Interviewer: The starting design is a 71-residue minibinder against the mannitol-specific phosphotransferase enzyme IIA component.

Target sequence: MSNVLEPAQIRVGGIASSVEEAIAEAAGILVAAGAVTPEYQGYMLEREKSVSTYMGNLLAIPHGTNEGKDTILDSALSFVRYDAPIDWAGNEVRFVVGIAGKDGGHLEILSKIAIIFSDDDEVQKLLDAPDAEALYALLAEVNEA

Starting binder sequence: LTEKQRKELVKKFDREVERFNKIIASMQPKPFSEMSDEELENYLEELGKQYERFAEYLRRKYEEAVKKANQ

Co-folded model of the target and the binder:
């Protein structure tokens, strides 16, 4: 697998309304991409309980515990934008980015996401993007070496 | 840079660094004390690469601000 994010892994107008539903939605996208087994969702839920993955600037980055590493088949992201914010441990979340990092490959992926989401202007562009193709273009650097 | 421009840029950098550090910390797979020597060496090398990428991003943002101030 050469890309961690493909357009099919981007959802505009996510359907979840709670943290648990949003994690299930992210996991489902990763399963459909062939990146994780269904059991990964449970590890994502477990990880969120220990220290929330809310990162500021409307972003949450749910990912599994280290104990769930064998449920990861390939490195991949899911990206879901929500029209109505999700109450994520008392914070507004509009973007849920599910992360699966095979063999410790997730840190590079995350650093690119972190750079994008640290920039308020880039987050505004993500909010204003009209469709998944526009979101994919704004996120394209996650696939670069 | 004017003093006002510098203050705004530094405030933005402080926020960006805080967010970056939080995200990177969230992905550490286990405490350093639980890593083997090989795991630790590999993790620190990868961590260094990612902070270098972030530093380059900040340097570029600074250069952009200087260019604007000279226009």
């Amino acid at each position: 697998m050469s890309n961690v994010l493909e357009p099919a892994q981007i959802r505009v107008g996510g359907i979840a309304s709670s943290v648990e539903e949003a994690i299930a939605e992210a996991a489902g996208i990763l399963v459909a991409a062939g990146a994780v087994t269904p059991e990964y969702q449970g590890y994502m839920l477990e990880r969120e309980k220990s220290v929330s993955t809310y990162m500021g600037n409307l972003l949450a980055i749910p990912h599994g515990t280290n104990e769930g590493k064998d449920t990861i088949l390939d490195s991949a992201l899911s990206f879901v934008r929500y029209d109505a914010p999700i109450d994520w441990a008392g914070n507004e979340v509009r973007f849920v980015v599910g992360i699966a990092g095979k063999d410790g490959g997730h840190l590079e992926i995350l650093s690119k996401i972190a750079i994008i989401f640290s920039d308020d202007d880039e987050v505004q562009k993500l909010l204003d993007a009209p469709d998944a193709e526009a979101l994919y273009a704004l996120l394209a650097e996650v696939n670069e070496a | 840079l004017t003093e006002k421009q510098r203050k705004e840029l530094v405030k933005k950098f402080d926020r960006e660094v805080e967010r970056f550090n939080k995200i990177i910390a969230s992905m550490q797979p286990k405490p350093f004390s639980e890593m083997s020597d090989e795991e630790l060496e590999n993790y620190l090398e990868e961590l260094g690469k990612q902070y270098e990428r972030f530093a380059e991003y900040l340097r570029r943002k600074y250069e952009e601000a200087v260019k604007k101030a000279n226009q």

How does it sit?

Designer: Two binder helices lie against the target. The binder's Phe20, Ile23, Ile24 and Met27 cover a largely nonpolar patch that includes the target's Met55, Leu107, Leu110, Ala114 and Ile115. Nearby, basic binder side chains pair with the target's Asp119 and Asp120. All structures and binding outcomes here are computed, not measured.

Interviewer: The first trial is p.Lys12Asp + p.Pro29Thr. The binder's Lys12 forms a salt bridge with the target's Asp119, while Pro29, in a loop, has no lasting contact. How does this compare with the start?

Designer: It is predicted to underperform. The variant has no reliable docked position. Putting an acid opposite Asp119 plausibly turns attraction into repulsion, though losing proline could also loosen the loop.

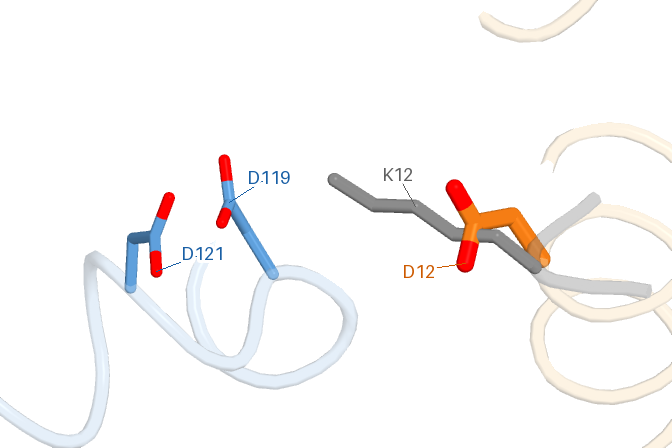
The p.Lys12Asp site with target Asp119 and Asp121, showing the old side chain in gray, the new in orange and target residues in blue. In every panel, a dashed line is a polar contact in that particular model; some don't hold up in repeat predictions, and the text doesn't count them.

Interviewer: Take p.Glu16Asp + p.Arg19Gln. Glu16 rests on the target's Ser118, near the like-charged Asp119. Arg19 touches target Asn57 and Ser118 and pairs with Asp120. Does this strengthen predicted binding?

Designer: No, predicted binding gets weaker, and the binder's placement becomes uncertain. Keeping an acid at 16 while removing a neighbouring positive charge may suit this acidic region poorly.

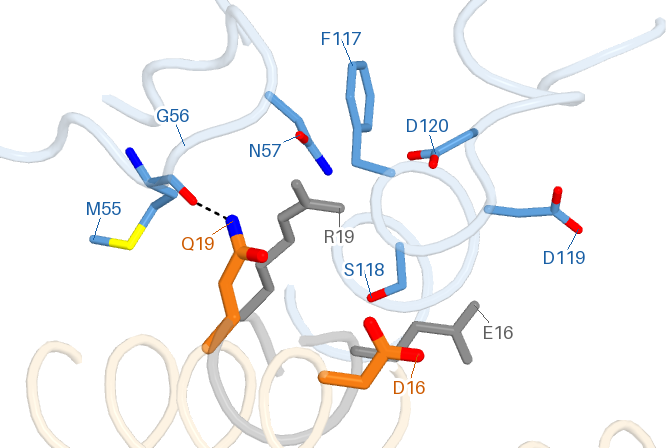
p.Glu16Asp and p.Arg19Gln near target Asn57, Ser118, Asp119 and Asp120.

Interviewer: Rate p.Lys12His + p.Ile23Leu. Lys12 pairs with target Asp119, and Ile23 nestles against target Met55, Leu110 and Ala114.

Designer: Harmful, the prediction suggests. No clear binding arrangement emerges. Mostly uncharged histidine probably replaces lysine poorly, and leucine's different branching may fit less well, but the effects can't be separated.

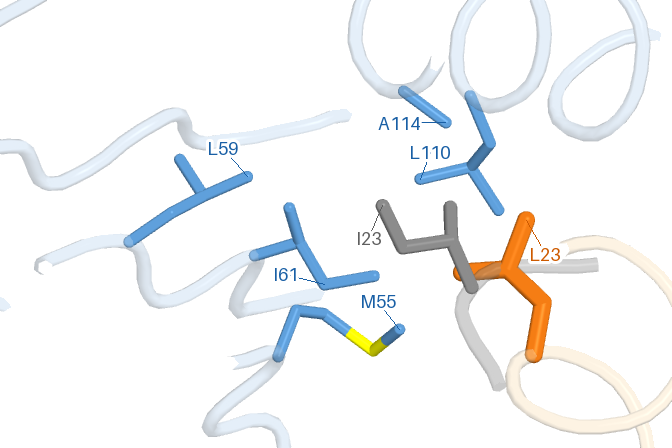
p.Ile23Leu near target Met55, Leu110 and Ala114.

Interviewer: Rank p.Glu16Thr + p.Leu47Val against the start. Glu16 lies on the target's Ser118, and Leu47 only grazes its Leu107.

Designer: They look equivalent in predicted binding. Thr16 hydrogen-bonds to the backbone of Ser118, and Val47 still grazes Leu107. Removing the acid beside Asp119 brings no evident gain in this pairing.

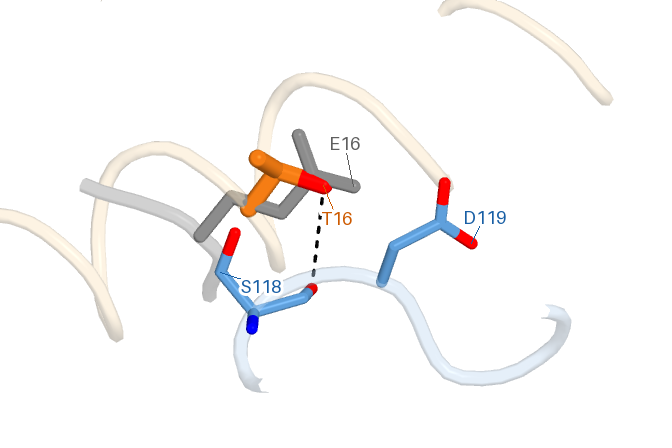
p.Glu16Thr near target Ser118 and Asp119.

Interviewer: In p.Phe20Gly + p.Tyr43Arg, the original Phe20 covers target Ser111, Ala114 and Ile115, and Tyr43 leans on target Leu107. Is stronger binding expected?

Designer: No, it is expected to weaken. The complex lacks a dependable pose. Glycine probably leaves a cavity and destabilises the helix, while arginine brings charge to a nonpolar contact.

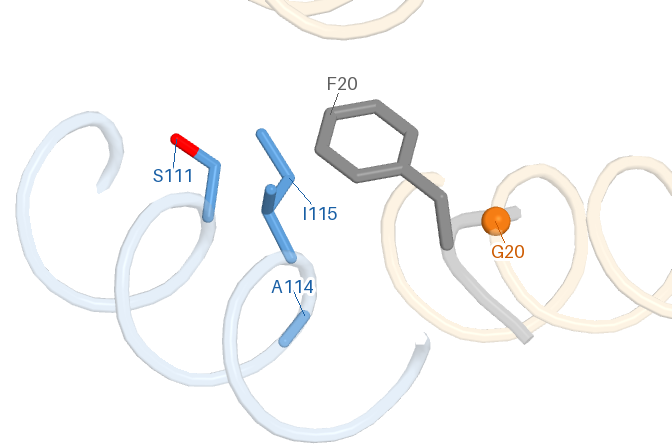
p.Phe20Gly near target Ser111, Ala114 and Ile115.

Interviewer: How would you categorise p.Ile23Arg + p.Met27Gln? Ile23 meets the target's Met55, Leu110 and Ala114. Met27 lies against its His63, His106 and Leu110, with a backbone hydrogen bond to His106.

Designer: Affinity-reducing, as modelled. The binder can't be placed with confidence. Both mutations put polar groups against Leu110, where shedding their water is probably costly.

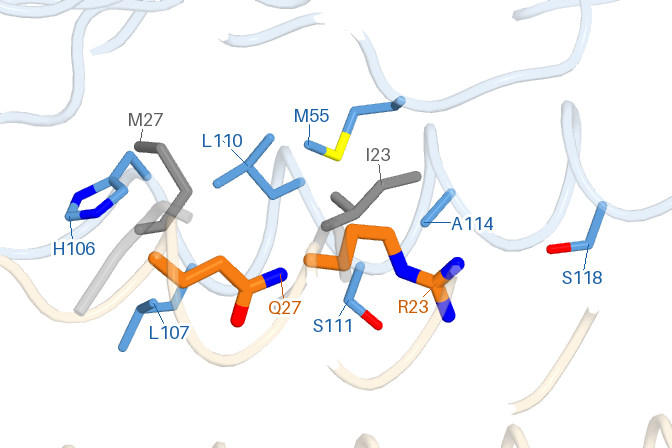
p.Ile23Arg and p.Met27Gln near target Met55, His106, Leu110 and Ala114.

Interviewer: Evaluate p.Arg15His + p.Arg19Gln. Both arginines form salt bridges with the target's Asp120.

Designer: It is predicted to match the start. His15 hydrogen-bonds to Asp120, while Gln19 bonds to the backbone of target Met55 and touches Ser118. These bonds may compensate for the lost bridges. Since Gln19 is tolerated here, the earlier loss probably involved Asp16, alone or in combination.

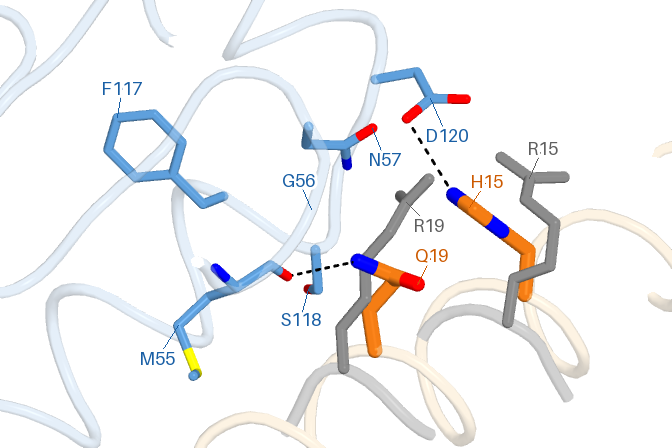
p.Arg15His and p.Arg19Gln near target Met55, Ser118 and Asp120.

Interviewer: Consider p.Glu16Lys + p.Tyr43Lys + p.Glu46Trp. Glu16 sits near target Asp119. Tyr43 and Glu46 touch target Leu107, with Glu46 close to the like-charged Glu108. Does the predicted hold tighten?

Designer: No, modelled binding stays roughly where it was. Lys16 pairs with Asp119, the binder's Lys49 pairs with Glu108, and Trp46 rests on Leu107. However, Lys43 has no consistent partner, and the binder's Phe20 and Gln50 lose some packing. Gains and losses may cancel.

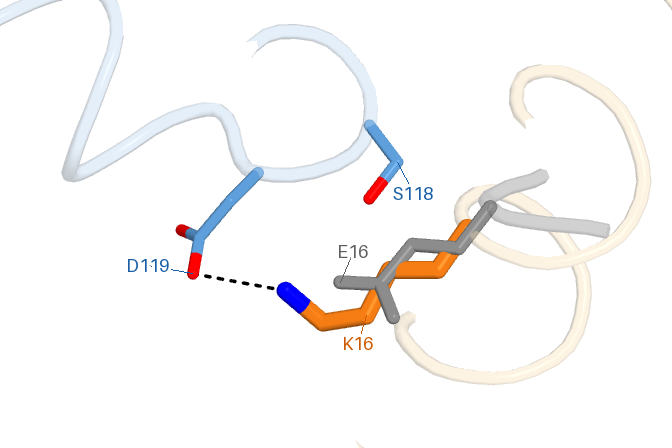
p.Glu16Lys near target Ser118 and Asp119.

Interviewer: How do you rate p.Glu16Ser + p.Tyr43Asn + p.Phe54Asp? The original residues touch the target's Ser118, Leu107 and Ile115, respectively.

Designer: Most likely harmful to computed binding. No convincing docking results. Two aromatic contacts give way to small polar groups, and an aspartate against nonpolar Ile115 is a plausible culprit, though it isn't tested alone.

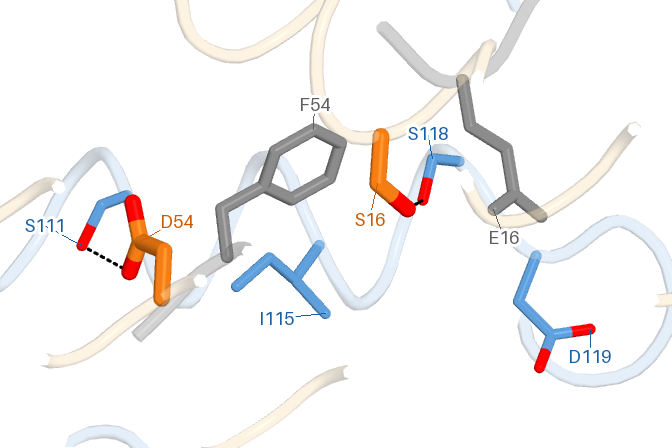
p.Glu16Ser and p.Phe54Asp near target Ile115, Ser118 and Asp119.

Interviewer: Rank p.Lys12Arg + p.Arg19His + p.Phe20Val against the start. Lys12 and Arg19 pair with target Asp119 and Asp120, and Phe20 spans target Ser111, Ala114 and Ile115.

Designer: The start is predicted to bind more strongly. The variant's orientation is unresolved. Arg12 keeps its charge, so I suspect valine underfills the ring's space, perhaps compounded by the lost charge at 19.

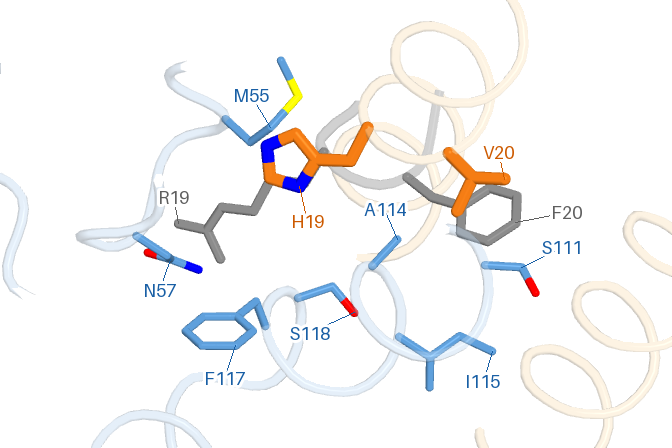
p.Arg19His and p.Phe20Val near target Asn57, Ala114, Ile115 and Ser118.

Interviewer: Take p.Glu16Met + p.Ile23Val + p.Ser26Ala. Glu16 adjoins target Ser118 and Asp119, and Ile23 contacts target Met55, Leu110 and Ala114. Ser26 touches Met55, and its backbone hydrogen-bonds to target Arg47. Is a predicted gain likely?

Designer: Yes, a large one is predicted, making this the best design so far. Met16 lies along Ser118 and Asp119, while Val23 and Ala26 keep their predecessors' contacts. Methionine may offer packing without repulsion, valine may fit more comfortably, and alanine favors helices. No single mutation can take the credit, and all three carry forward.

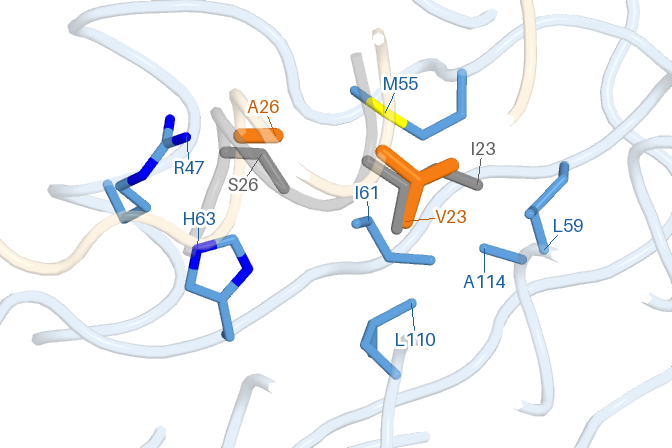
p.Ile23Val and p.Ser26Ala near target Arg47, Met55, Leu110 and Ala114.

Interviewer: On that background, categorise p.Ile24Ala + p.Tyr43Glu. Both original residues lean on the target's Leu107, and Ile24 also reaches its Ser111.

Designer: Strongly affinity-reducing, by prediction. Ala24 and Glu43 hardly reach Leu107. Uncovering that leucine from two sides probably sacrifices hydrophobic burial.

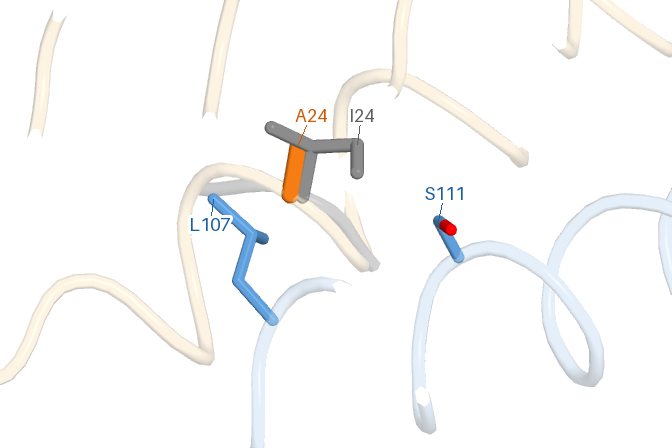
p.Ile24Ala near target Leu107 and Ser111.

Interviewer: Evaluate p.Met16Glu + p.Tyr57His. Met16 touches target Ser118 and Asp119. Tyr57 lies against target Ile115 and Asp119, hydrogen-bonding to the latter.

Designer: It is predicted to fall far below the best design so far. Glu16 gains a hydrogen bond to Ser118 but returns negative charge beside Asp119. His57 keeps only the Ile115 contact, and the binder's Phe54 loses its own. Repulsion and lost contacts probably both contribute.

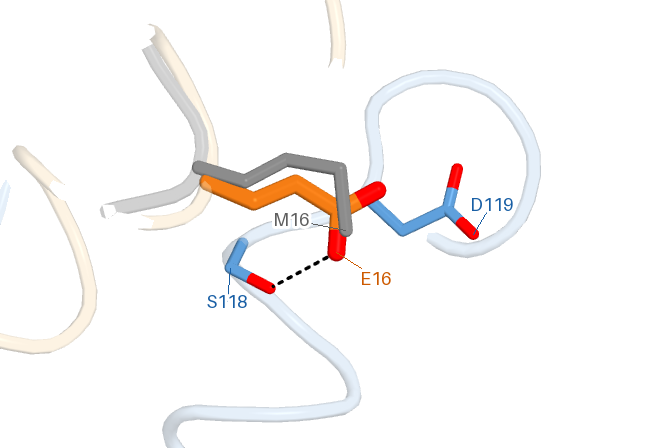
p.Met16Glu near target Ser118 and Asp119.

Interviewer: What about p.Met16Phe + p.Tyr57Trp, replacing the same residues at the target's Ser118, Asp119 and Ile115? Does computed binding strengthen?

Designer: No, it is predicted to become much weaker. Both new rings keep the packing partners, but the hydrogen bond from position 57 to Asp119 disappears. Both replacements of Tyr57 lose that bond, suggesting its hydroxyl matters, although position 16 changes each time too.

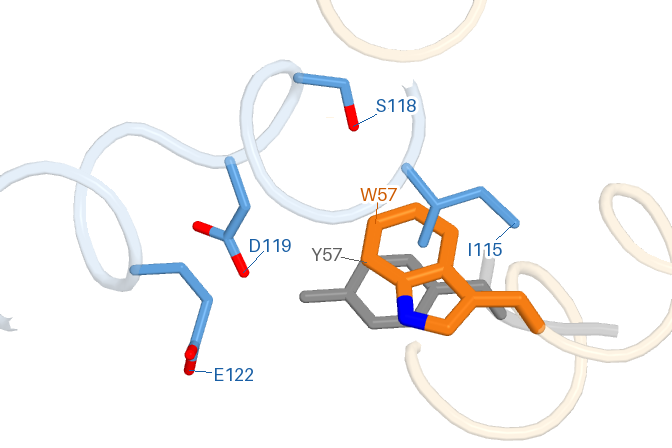
p.Tyr57Trp near target Ile115, Ser118 and Asp119.

Interviewer: Rate p.Glu45Arg + p.Glu46Gln. Glu45 has no persistent target contact. Glu46 touches the target's Leu107, near its Glu108.

Designer: Beneficial, according to the prediction, and both carry forward into the best design so far. Arg45 has no stable partner, and Gln46 merely brushes Leu107 and Glu108. Direct contacts don't explain the gain, but less negative charge near Glu108 might.

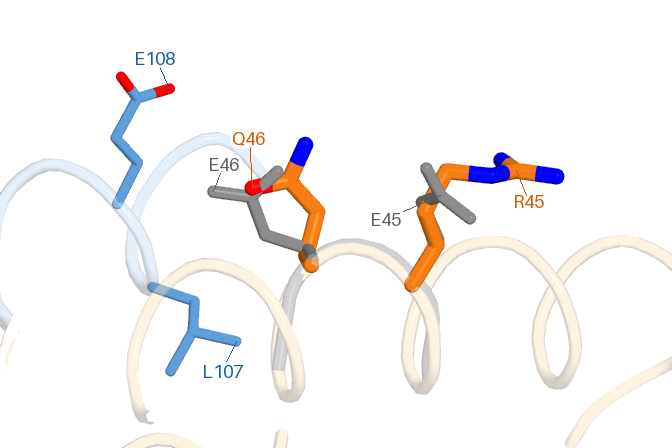
p.Glu45Arg and p.Glu46Gln near target Leu107 and Glu108.

Interviewer: Rank p.Arg15Tyr + p.Phe20Met against that design. Arg15 pairs with target Asp120, and Phe20 covers target Ser111, Ala114 and Ile115.

Designer: The best design so far is predicted to bind far more strongly. Met20 keeps the same neighbours, but Tyr15 only skims Ser118 and Asp120. The binder's Arg19 also loses its bridge to Asp120 and a hydrogen bond to the Ser118 backbone. Unlike the His15 and Gln19 pairing, this offers no replacement bonds, which may explain the drop, along with losing the ring at 20.

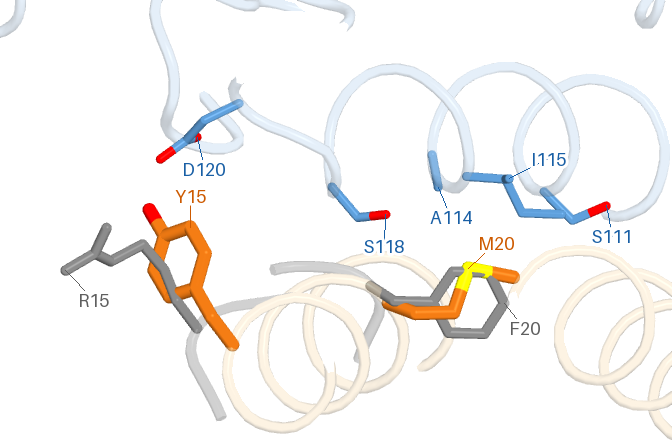
p.Arg15Tyr and p.Phe20Met near target Ala114, Ile115, Ser118 and Asp120.

Interviewer: Consider p.Gln50Ala + p.Arg53Gln. Gln50 touches target Leu107 and Glu108 and hydrogen-bonds to Ser111. Arg53 pairs with Glu108 and contacts target Ile115 and the like-charged Lys112. Is stronger binding expected?

Designer: Yes, it is predicted to improve, and both mutations are kept. Ala50 scarcely meets Ser111, but Gln53 takes over the hydrogen bond and still touches Lys112. The binder's Gln46 now reaches target Gly104 and Gly105, and Met27 reaches target Ile99, while Arg19 and Phe20 lose contacts with Ser118's backbone and Ser111, respectively. Less bulk and less repulsion from Lys112 may let the helix settle closer.

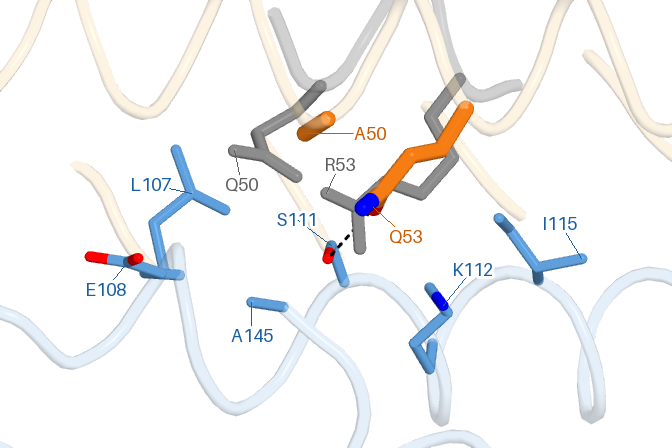
p.Gln50Ala and p.Arg53Gln near target Glu108, Ser111 and Lys112.

Interviewer: Which design is best overall?

Designer: The one carrying p.Glu16Met + p.Ile23Val + p.Ser26Ala + p.Glu45Arg + p.Glu46Gln + p.Gln50Ala + p.Arg53Gln. It is predicted to bind far better than the start, with a confidently modelled interface.

Final binder sequence: LTEKQRKELVKKFDRMVERFNKVIAAMQPKPFSEMSDEELENYLRQLGKAYEQFAEYLRRKYEEAVKKANQ

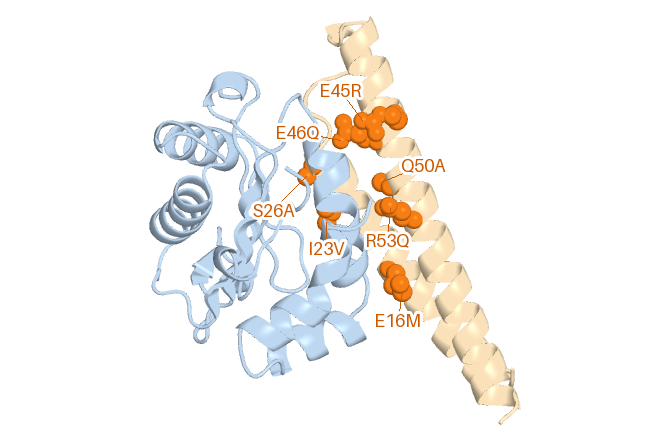
The final complex, with the target pale blue, the binder pale orange and side chains that differ from the start as orange spheres.

Interviewer: So what does this target want from a binder?

Designer: The predictions favor a nonpolar centre. The binder's Phe20 and Phe54 cover target Ile115, Val23 and Met27 meet Leu110, and Ile24 and Tyr43 cover Leu107. Small, helix-friendly Ala26 sits against target Met55.

Around the target's Asp119 and Asp120, they favor positive charges or hydrogen-bond donors, supplied by binder Lys12, Arg15, Arg19, Tyr57 and Lys61, with flexible, uncharged Met16 alongside. Near target Glu108, the final binder offers basic Arg45 and Lys49 and neutral Gln46. Opposite target Ser111 and Lys112, it uses small Ala50 and neutral Gln53.

Because the mutations come in groups, these preferences are inferences. The predictions argue against acids facing the target's acids, charged or polar groups in the nonpolar centre, shrinking the binder's Phe20 or Ile24, and giving up the hydrogen bond from its Tyr57.